The target is a transcriptional regulator of the HxlR family from an unclassified Clostridium, possibly just one domain of it. Its site spans a helix, neighbouring strands and a proline-containing loop, with several arginines among them.

Target sequence: MDDSNKECNSKNGMGCPVKNTLDIIGGKWKPYIIRILMINEVVRYNELKRQVDGITDMMLSQSLKELEQDNIIKRTQYNVIPPRVEYSLTERGKELSSVMSELSKWGRTQE

Starting design, a 94-residue minibinder: PLNLSKEEAKERIKENEDYLQDFIIFVEEHGNNEEVAKETFKYLYKSLYGIVGKESEEYRKLYEKIENEDLSSKEVAELMKKIIEIAEKKVEEQ

Predicted complex (target, then binder):
Amino acid sequence: MDDSNKECNSKNGMGCPVKNTLDIIGGKWKPYIIRILMINEVVRYNELKRQVDGITDMMLSQSLKELEQDNIIKRTQYNVIPPRVEYSLTERGKELSSVMSELSKWGRTQE
Amino acid sequence: PLNLSKEEAKERIKENEDYLQDFIIFVEEHGNNEEVAKETFKYLYKSLYGIVGKESEEYRKLYEKIENEDLSSKEVAELMKKIIEIAEKKVEEQ
């Protein structure tokens, strides 16, 4: 049996590399958030909300929690007044740089 | 008179909105903290004072409320929203 990563069509998606990727970063909002953090390195919540057109607080908060749970982003809170909370990519999140670049490149040709 | 251009005032207001949101996240993570809430309110109040000016009785009354009442962090966040709204109205009048 060939256990290579090309088997999205042959084993009901079990072990499919594309599915593994989409389970972590898939959906309407997560690729956007990741891309913004790649460009800006460190972003506050309202900065993300302003840059992701159409996202609600519920969708943004949930997306950030899920990305944090998957160790794609990290939340840094500074113990100062006023409180400051920042989001950035983890090392795992930074590994997606070439993936996001290729998605953007293909997407640009589809206008 | 304002020491800030209209554009600078708008940027100052946006910065305070960002601080308010960060404070909301802080409260969600750490729970009610009246001291942090009051100090955060005072910081925003001072930051927006140059936009609002000394003549706003509404603005001044909110500061008095912070000093004279026992308010939860969530209630203080609502007062932060109100001082930001007052500053926004002042900028729009220009």
């Amino acid at each position: 049996m060939d256990d290579s990563n090309k088997e999205c069509n042959s084993k009901n998606g079990m072990g499919c590399p594309v599915k593994n990727t989409l389970d972590i970063i898939g959906g309407k909002w997560k690729p956007y958030i990741i891309r913004i953090l790649m460009i800006n390195e460190v972003v506050r919540y309202n900065e993300l909300k302003r840059q992701v057109d159409g996202i609600t607080d519920m969708m943004l908060s949930q997306s950030l929690k899920e990305l944090e749970q998957d160790n794609i982003i990290k939340r840094t809170q500074y113990n100062v007044i006023p409180p400051r909370v920042e989001y950035s990519l983890t090392e795992r999140g930074k590994e997606l740089s070439s993936v996001m670049s290729e998605l953007s490149k293909w997407g640009r040709t589809q206008e | 008179p304002l020491n800030l251009s209209k554009e600078e005032a708008k940027e100052r207001i946006k910065e305070n909105e960002d601080y308010l949101q960060d404070f909301i996240i802080f409260v969600e993570e750490h729970g009610n903290n009246e001291e942090v809430a009051k100090e955060t309110f005072k910081y925003l109040y001072k930051s927006l004072y140059g936009i609002v000016g000394k003549e706003s009785e509404e603005y001044r009354k909110l500061y008095e409320k912070i000093e004279n009442e026992d308010l939860s962090s969530k209630e203080v966040a609502e007062l932060m929203k109100k001082i930001i709204e007052i500053a926004e109205k002042k900028v729009e009048e220009q």

Nothing here is measured: all structures and effects on binding are a model's predictions.

The binder's first helix runs past target Arg50, Asn46, Tyr45, Arg44, Val85, Arg75 and Gln77, while its second meets the target loop at Ile81, Pro82 and Pro83. Every mutation is in the binder, and each variant is made from and compared with the template, the best design so far.

Does the D22A+Y43W variant show enhanced affinity over the template?

Prediction: No, greatly diminished. In the template, first-helix Asp22 forms a salt bridge with target Arg44, lies against Arg84 and Val85, and hydrogen-bonds to the Val85 backbone. Second-helix Tyr43 rests on target Pro82. Alanine cannot make those polar bonds, but the variant has no reliable placement, and the mutations cannot be judged separately.

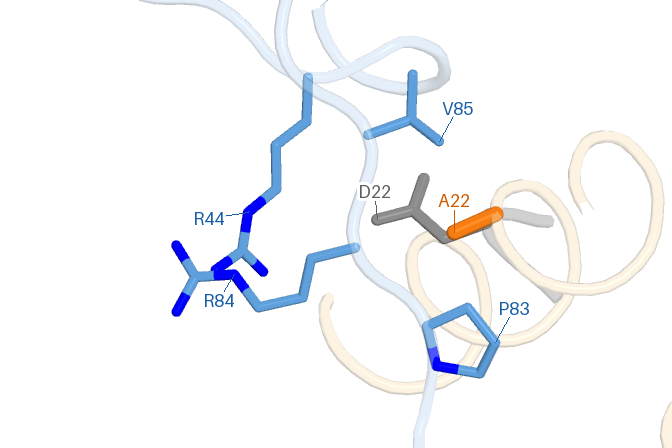
D22A near target Arg44, Arg84 and Val85, with the old side chain gray, the new one orange and target residues blue. Dashes in these pictures mark polar contacts in a single prediction; the description keeps to bonds found in a majority of the models.

Which tag fits the D22W variant: better, worse or tie?

Prediction: Worse, by far. Again no trustworthy complex emerges. Tryptophan is bulky and alanine small, but both lack a carboxylate, suggesting that Asp22's bonds to target Arg44 and Val85 anchor the binder.

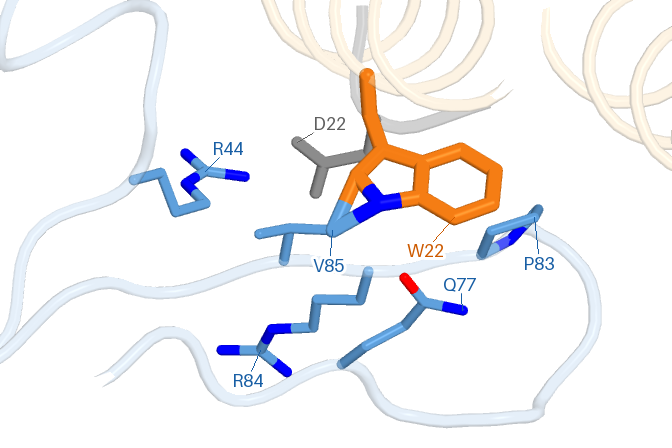
D22W near target Arg44, Pro83, Arg84 and Val85.

Is the E29D variant worse at binding than the template?

Prediction: No, they're comparable. The shorter acid, late in the first helix, keeps the salt bridge to target Arg75. Binder Tyr19 loses touch with target Arg44 at no apparent cost. The template stays.

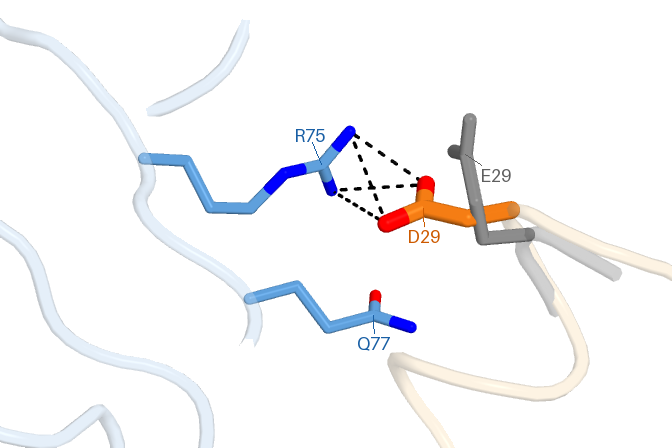
E29D near target Arg75 and Gln77.

Could Q21F weaken the interaction with the target?

Prediction: Yes, it likely weakens it. Phenylalanine lies against target Tyr45 and Asn46, as the first-helix glutamine does. Binder Ile25 and Phe26 gain contacts with target Arg75 and Gln77, respectively, but binder Glu17 loses its backbone hydrogen bond to Asn46. A rigid, nonpolar ring may suit this partly polar spot less well.

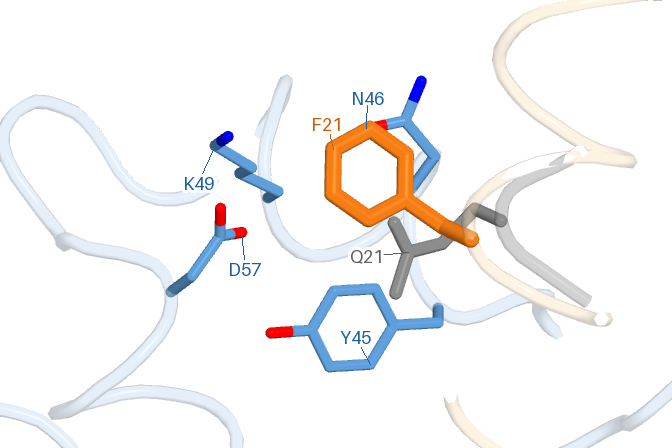
Q21F near target Tyr45 and Asn46.

Is the F26K variant a poorer binder of the target than the template?

Prediction: No, an equivalent binder. Lysine keeps this first-helix position's contact with target Pro83 and adds a hydrogen bond to Asn79, while binder Val36 shifts from Pro83 to Ile81. Its hydrocarbon stem may stand in for the ring. Without a gain, the template keeps Phe26.

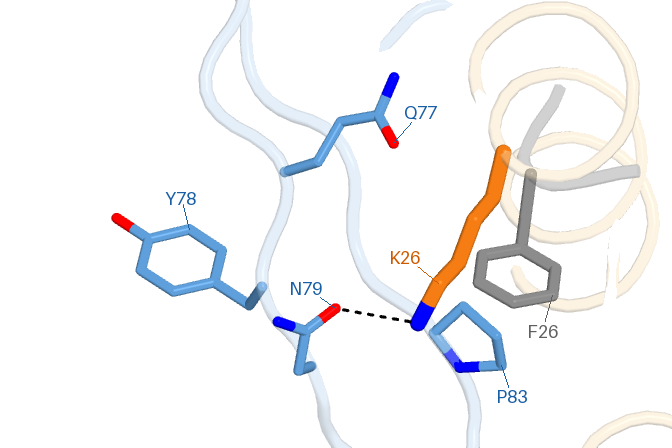
F26K near target Gln77, Asn79 and Pro83.

Does the F26Y variant show enhanced affinity over the template?

Prediction: No, comparable. Tyrosine covers target Pro83 as phenylalanine does, and its hydroxyl finds no partner on the target. The template is unchanged.

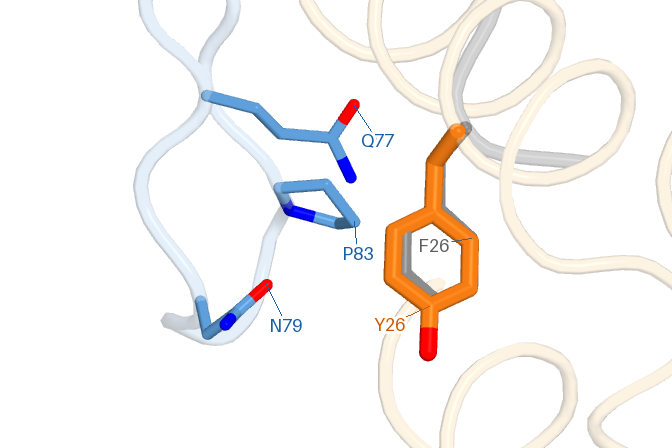
F26Y near target Gln77, Asn79 and Pro83.

Which tag fits the H30N variant: better, worse or tie?

Prediction: Better. Both side chains hydrogen-bond to target Gln77 from the end of the first helix, but with asparagine, binder Phe26 also reaches Gln77. The compact amide may permit a closer fit. H30N joins the template.

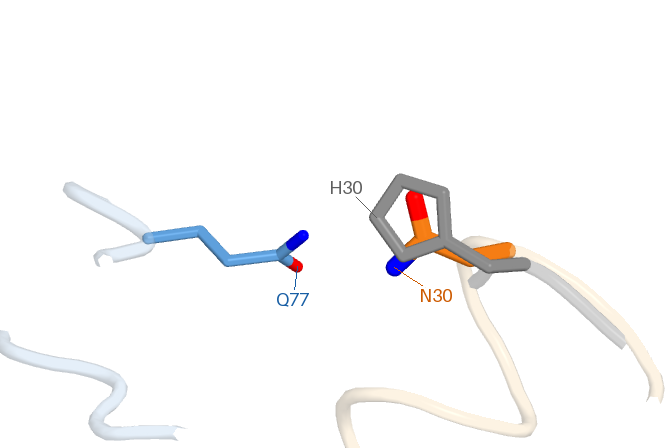
H30N near target Gln77.

Is the E29L+V36T variant worse at binding than the template?

Prediction: No, it's better. Leucine gives up the salt bridge to target Arg75 but still lies against that residue. In the second helix, threonine keeps valine's contact with target Pro83 and adds Ile81, while binder Asp22 loses its packing against Val85. The salt bridge seems dispensable, though neither mutation can be credited alone. Both are carried forward.

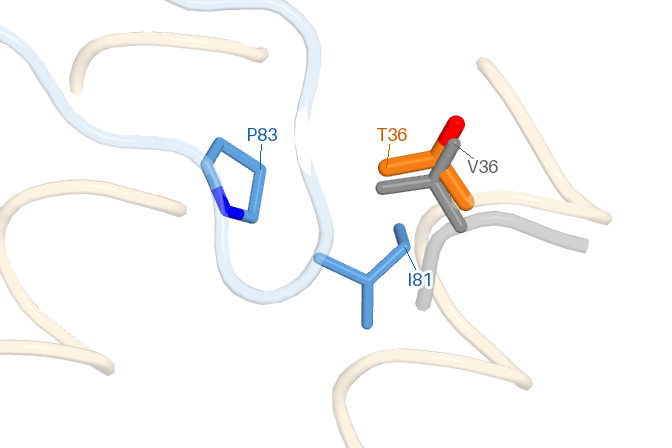
V36T near target Ile81 and Pro83.

Could D18G+N30Q weaken the interaction with the target?

Prediction: Yes, it likely weakens it severely. First-helix Asp18 hydrogen-bonds to target Asn46 and pairs with Arg50, whereas glycine only grazes Asn46 and tends to destabilize helices. Gln30 touches target Gln77 without asparagine's hydrogen bond. Binder Lys14 and Gln21 also lose contact with Arg50 and Asn46, respectively. Either mutation could be responsible.

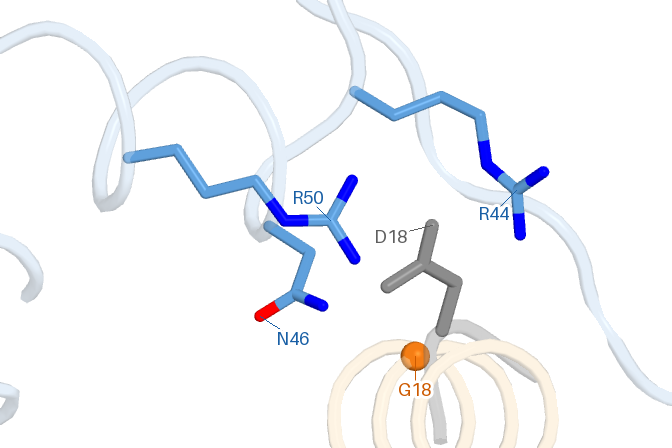
D18G near target Arg44, Asn46 and Arg50.

Is the F26Y+N30H variant a poorer binder of the target than the template?

Prediction: Yes, a poorer binder. Tyr26 still meets target Gln77 and Pro83, and His30 still hydrogen-bonds to Gln77, so the contacts do not explain the drop. Since F26Y alone was neutral earlier and H30N helped, the return to histidine is the likelier cause.

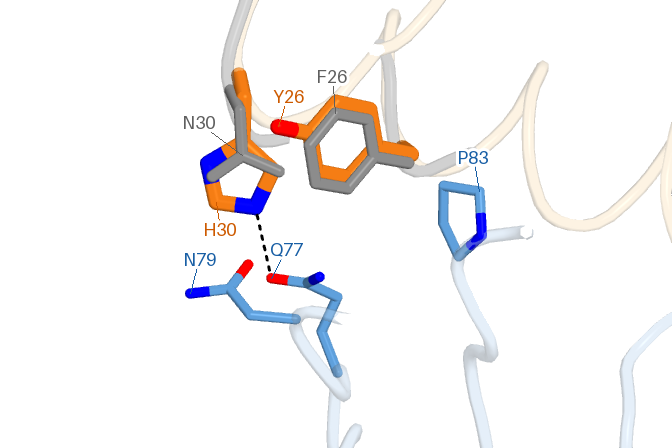
F26Y+N30H near target Gln77, Asn79 and Pro83.

Does the Y19N variant show enhanced affinity over the template?

Prediction: Yes, enhanced. In the template, this first-helix tyrosine touches only target Pro82. Asparagine keeps that contact and hydrogen-bonds to Arg44, and binder Asp22 settles back against Val85. A small hydrogen-bond acceptor seems to suit the arginine better than a large ring. Y19N enters the template.

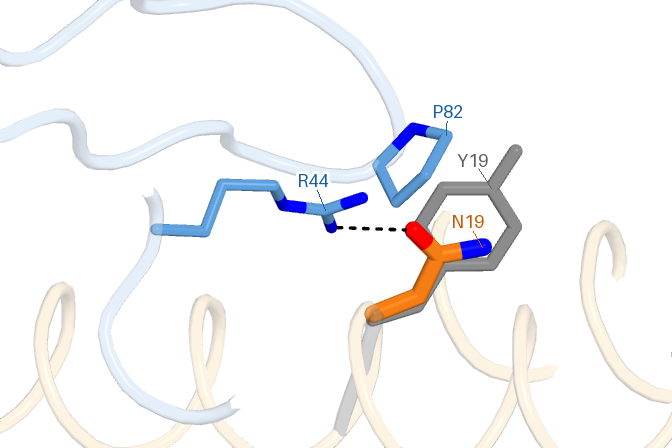
Y19N near target Arg44 and Pro82.

Which tag fits the D18E variant: better, worse or tie?

Prediction: Worse. Glutamate preserves the salt bridge to target Arg50. However, Asp18's backbone hydrogen bond to Arg44 gives way to simple packing, and the bond to Asn46 now goes to that residue's backbone. The extra carbon probably disturbs the geometry, so charge alone appears insufficient.

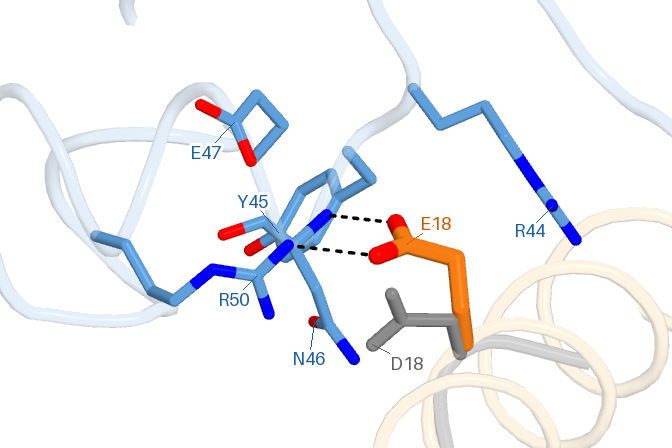
D18E near target Arg44, Asn46 and Arg50.

Is the E17Q+D18L variant worse at binding than the template?

Prediction: Yes, far worse. First-helix Glu17 only brushes target Asn46, and glutamine makes no lasting contact. Leu18 leans on target Arg44 without any of aspartate's polar bonds, and binder Asp22 no longer packs against Val85. Position 18 is the likelier cause, although this pair cannot establish that.

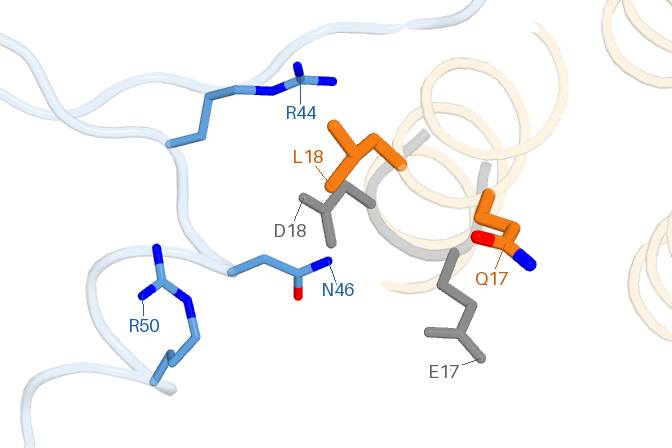
E17Q+D18L near target Arg44, Asn46 and Arg50.

Could Y43I weaken the interaction with the target?

Prediction: Unlikely; it should stay similar. Isoleucine keeps tyrosine's contact with target Pro82 and adds Ile81, but binder Thr36 loses Ile81 and binder Thr40 loses Pro83. Packing along the second helix seems merely redistributed. The template keeps Tyr43.

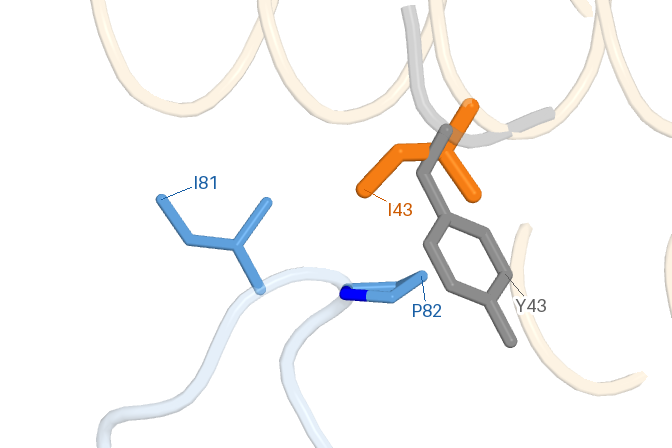
Y43I near target Ile81 and Pro82.

Is the N19D+N33V variant a poorer binder of the target than the template?

Prediction: No, an equivalent binder. Asp19 turns the hydrogen bond with target Arg44 into a salt bridge and still touches Pro82. Position 33, in a binder loop, has no persistent target contact with either side chain. The added charge brings no evident gain in this pairing, and neither mutation is kept.

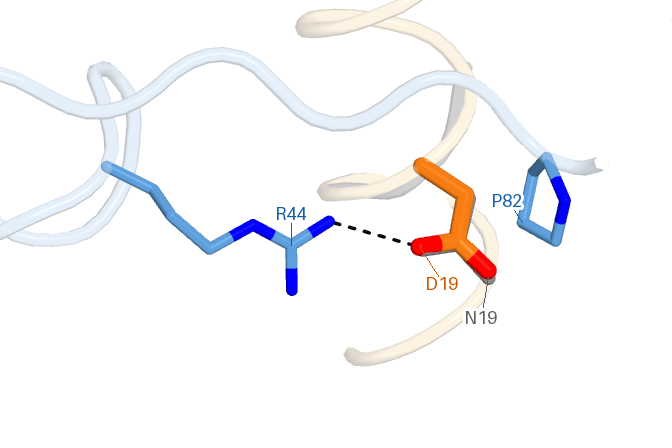
N19D near target Arg44 and Pro82.

Does the D18L variant show enhanced affinity over the template?

Prediction: No, greatly diminished. The variant has no dependable position on the target. Leucine cannot reproduce aspartate's side-chain bonds to target Asn46 and Arg50, and this mutation alone is enough for a large predicted loss.

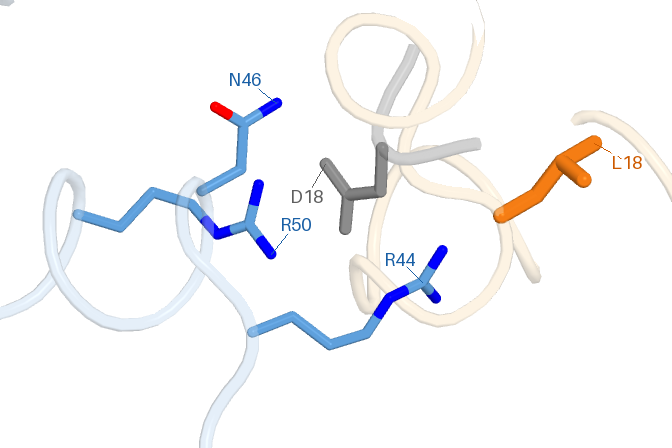
D18L near target Arg44, Asn46 and Arg50, with the variant overlaid on the template's pose.

The best design overall carries Y19N+E29L+H30N+V36T. It is predicted to bind far better than the starting design, with a confidently modelled interface.

Final design: PLNLSKEEAKERIKENEDNLQDFIIFVELNGNNEETAKETFKYLYKSLYGIVGKESEEYRKLYEKIENEDLSSKEVAELMKKIIEIAEKKVEEQ

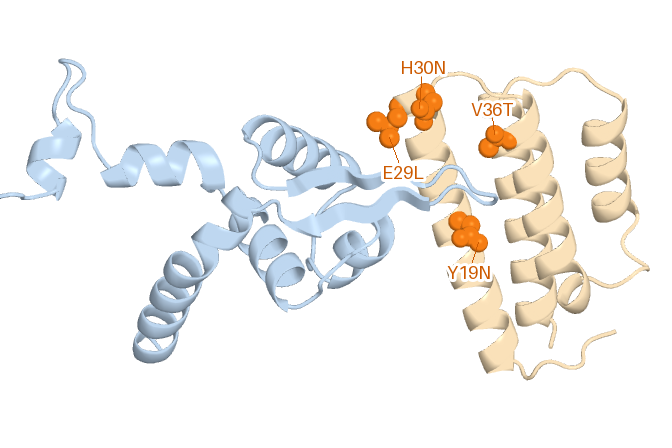
The whole final complex, with the target pale blue, the binder pale orange and side chains that differ from the start as orange spheres.

Against this target, the predictions favor a first helix anchored by aspartates: binder Asp18 facing target Arg44, Asn46 and Arg50, and binder Asp22 facing Arg44 and the Val85 backbone. They also favor small polar side chains nearby, with Asn19 bonding to target Arg44 and Asn30 to Gln77. Binder Gln21 is preferred to phenylalanine beside target Tyr45 and Asn46.

Packing around the target's Ile81, Pro82 and Pro83 looks more forgiving. Binder position 26 accepts phenylalanine, tyrosine or lysine, and position 43 accepts tyrosine or isoleucine. Binder Leu29 against target Arg75 and Thr36 against the loop are favored as a pair.

The predictions argue against removing either anchoring carboxylate, lengthening Asp18 to glutamate, or returning to the larger rings of Tyr19 and His30. An extra hydrogen bond or salt bridge does not by itself ensure a predicted gain; side-chain size and placement appear to matter too.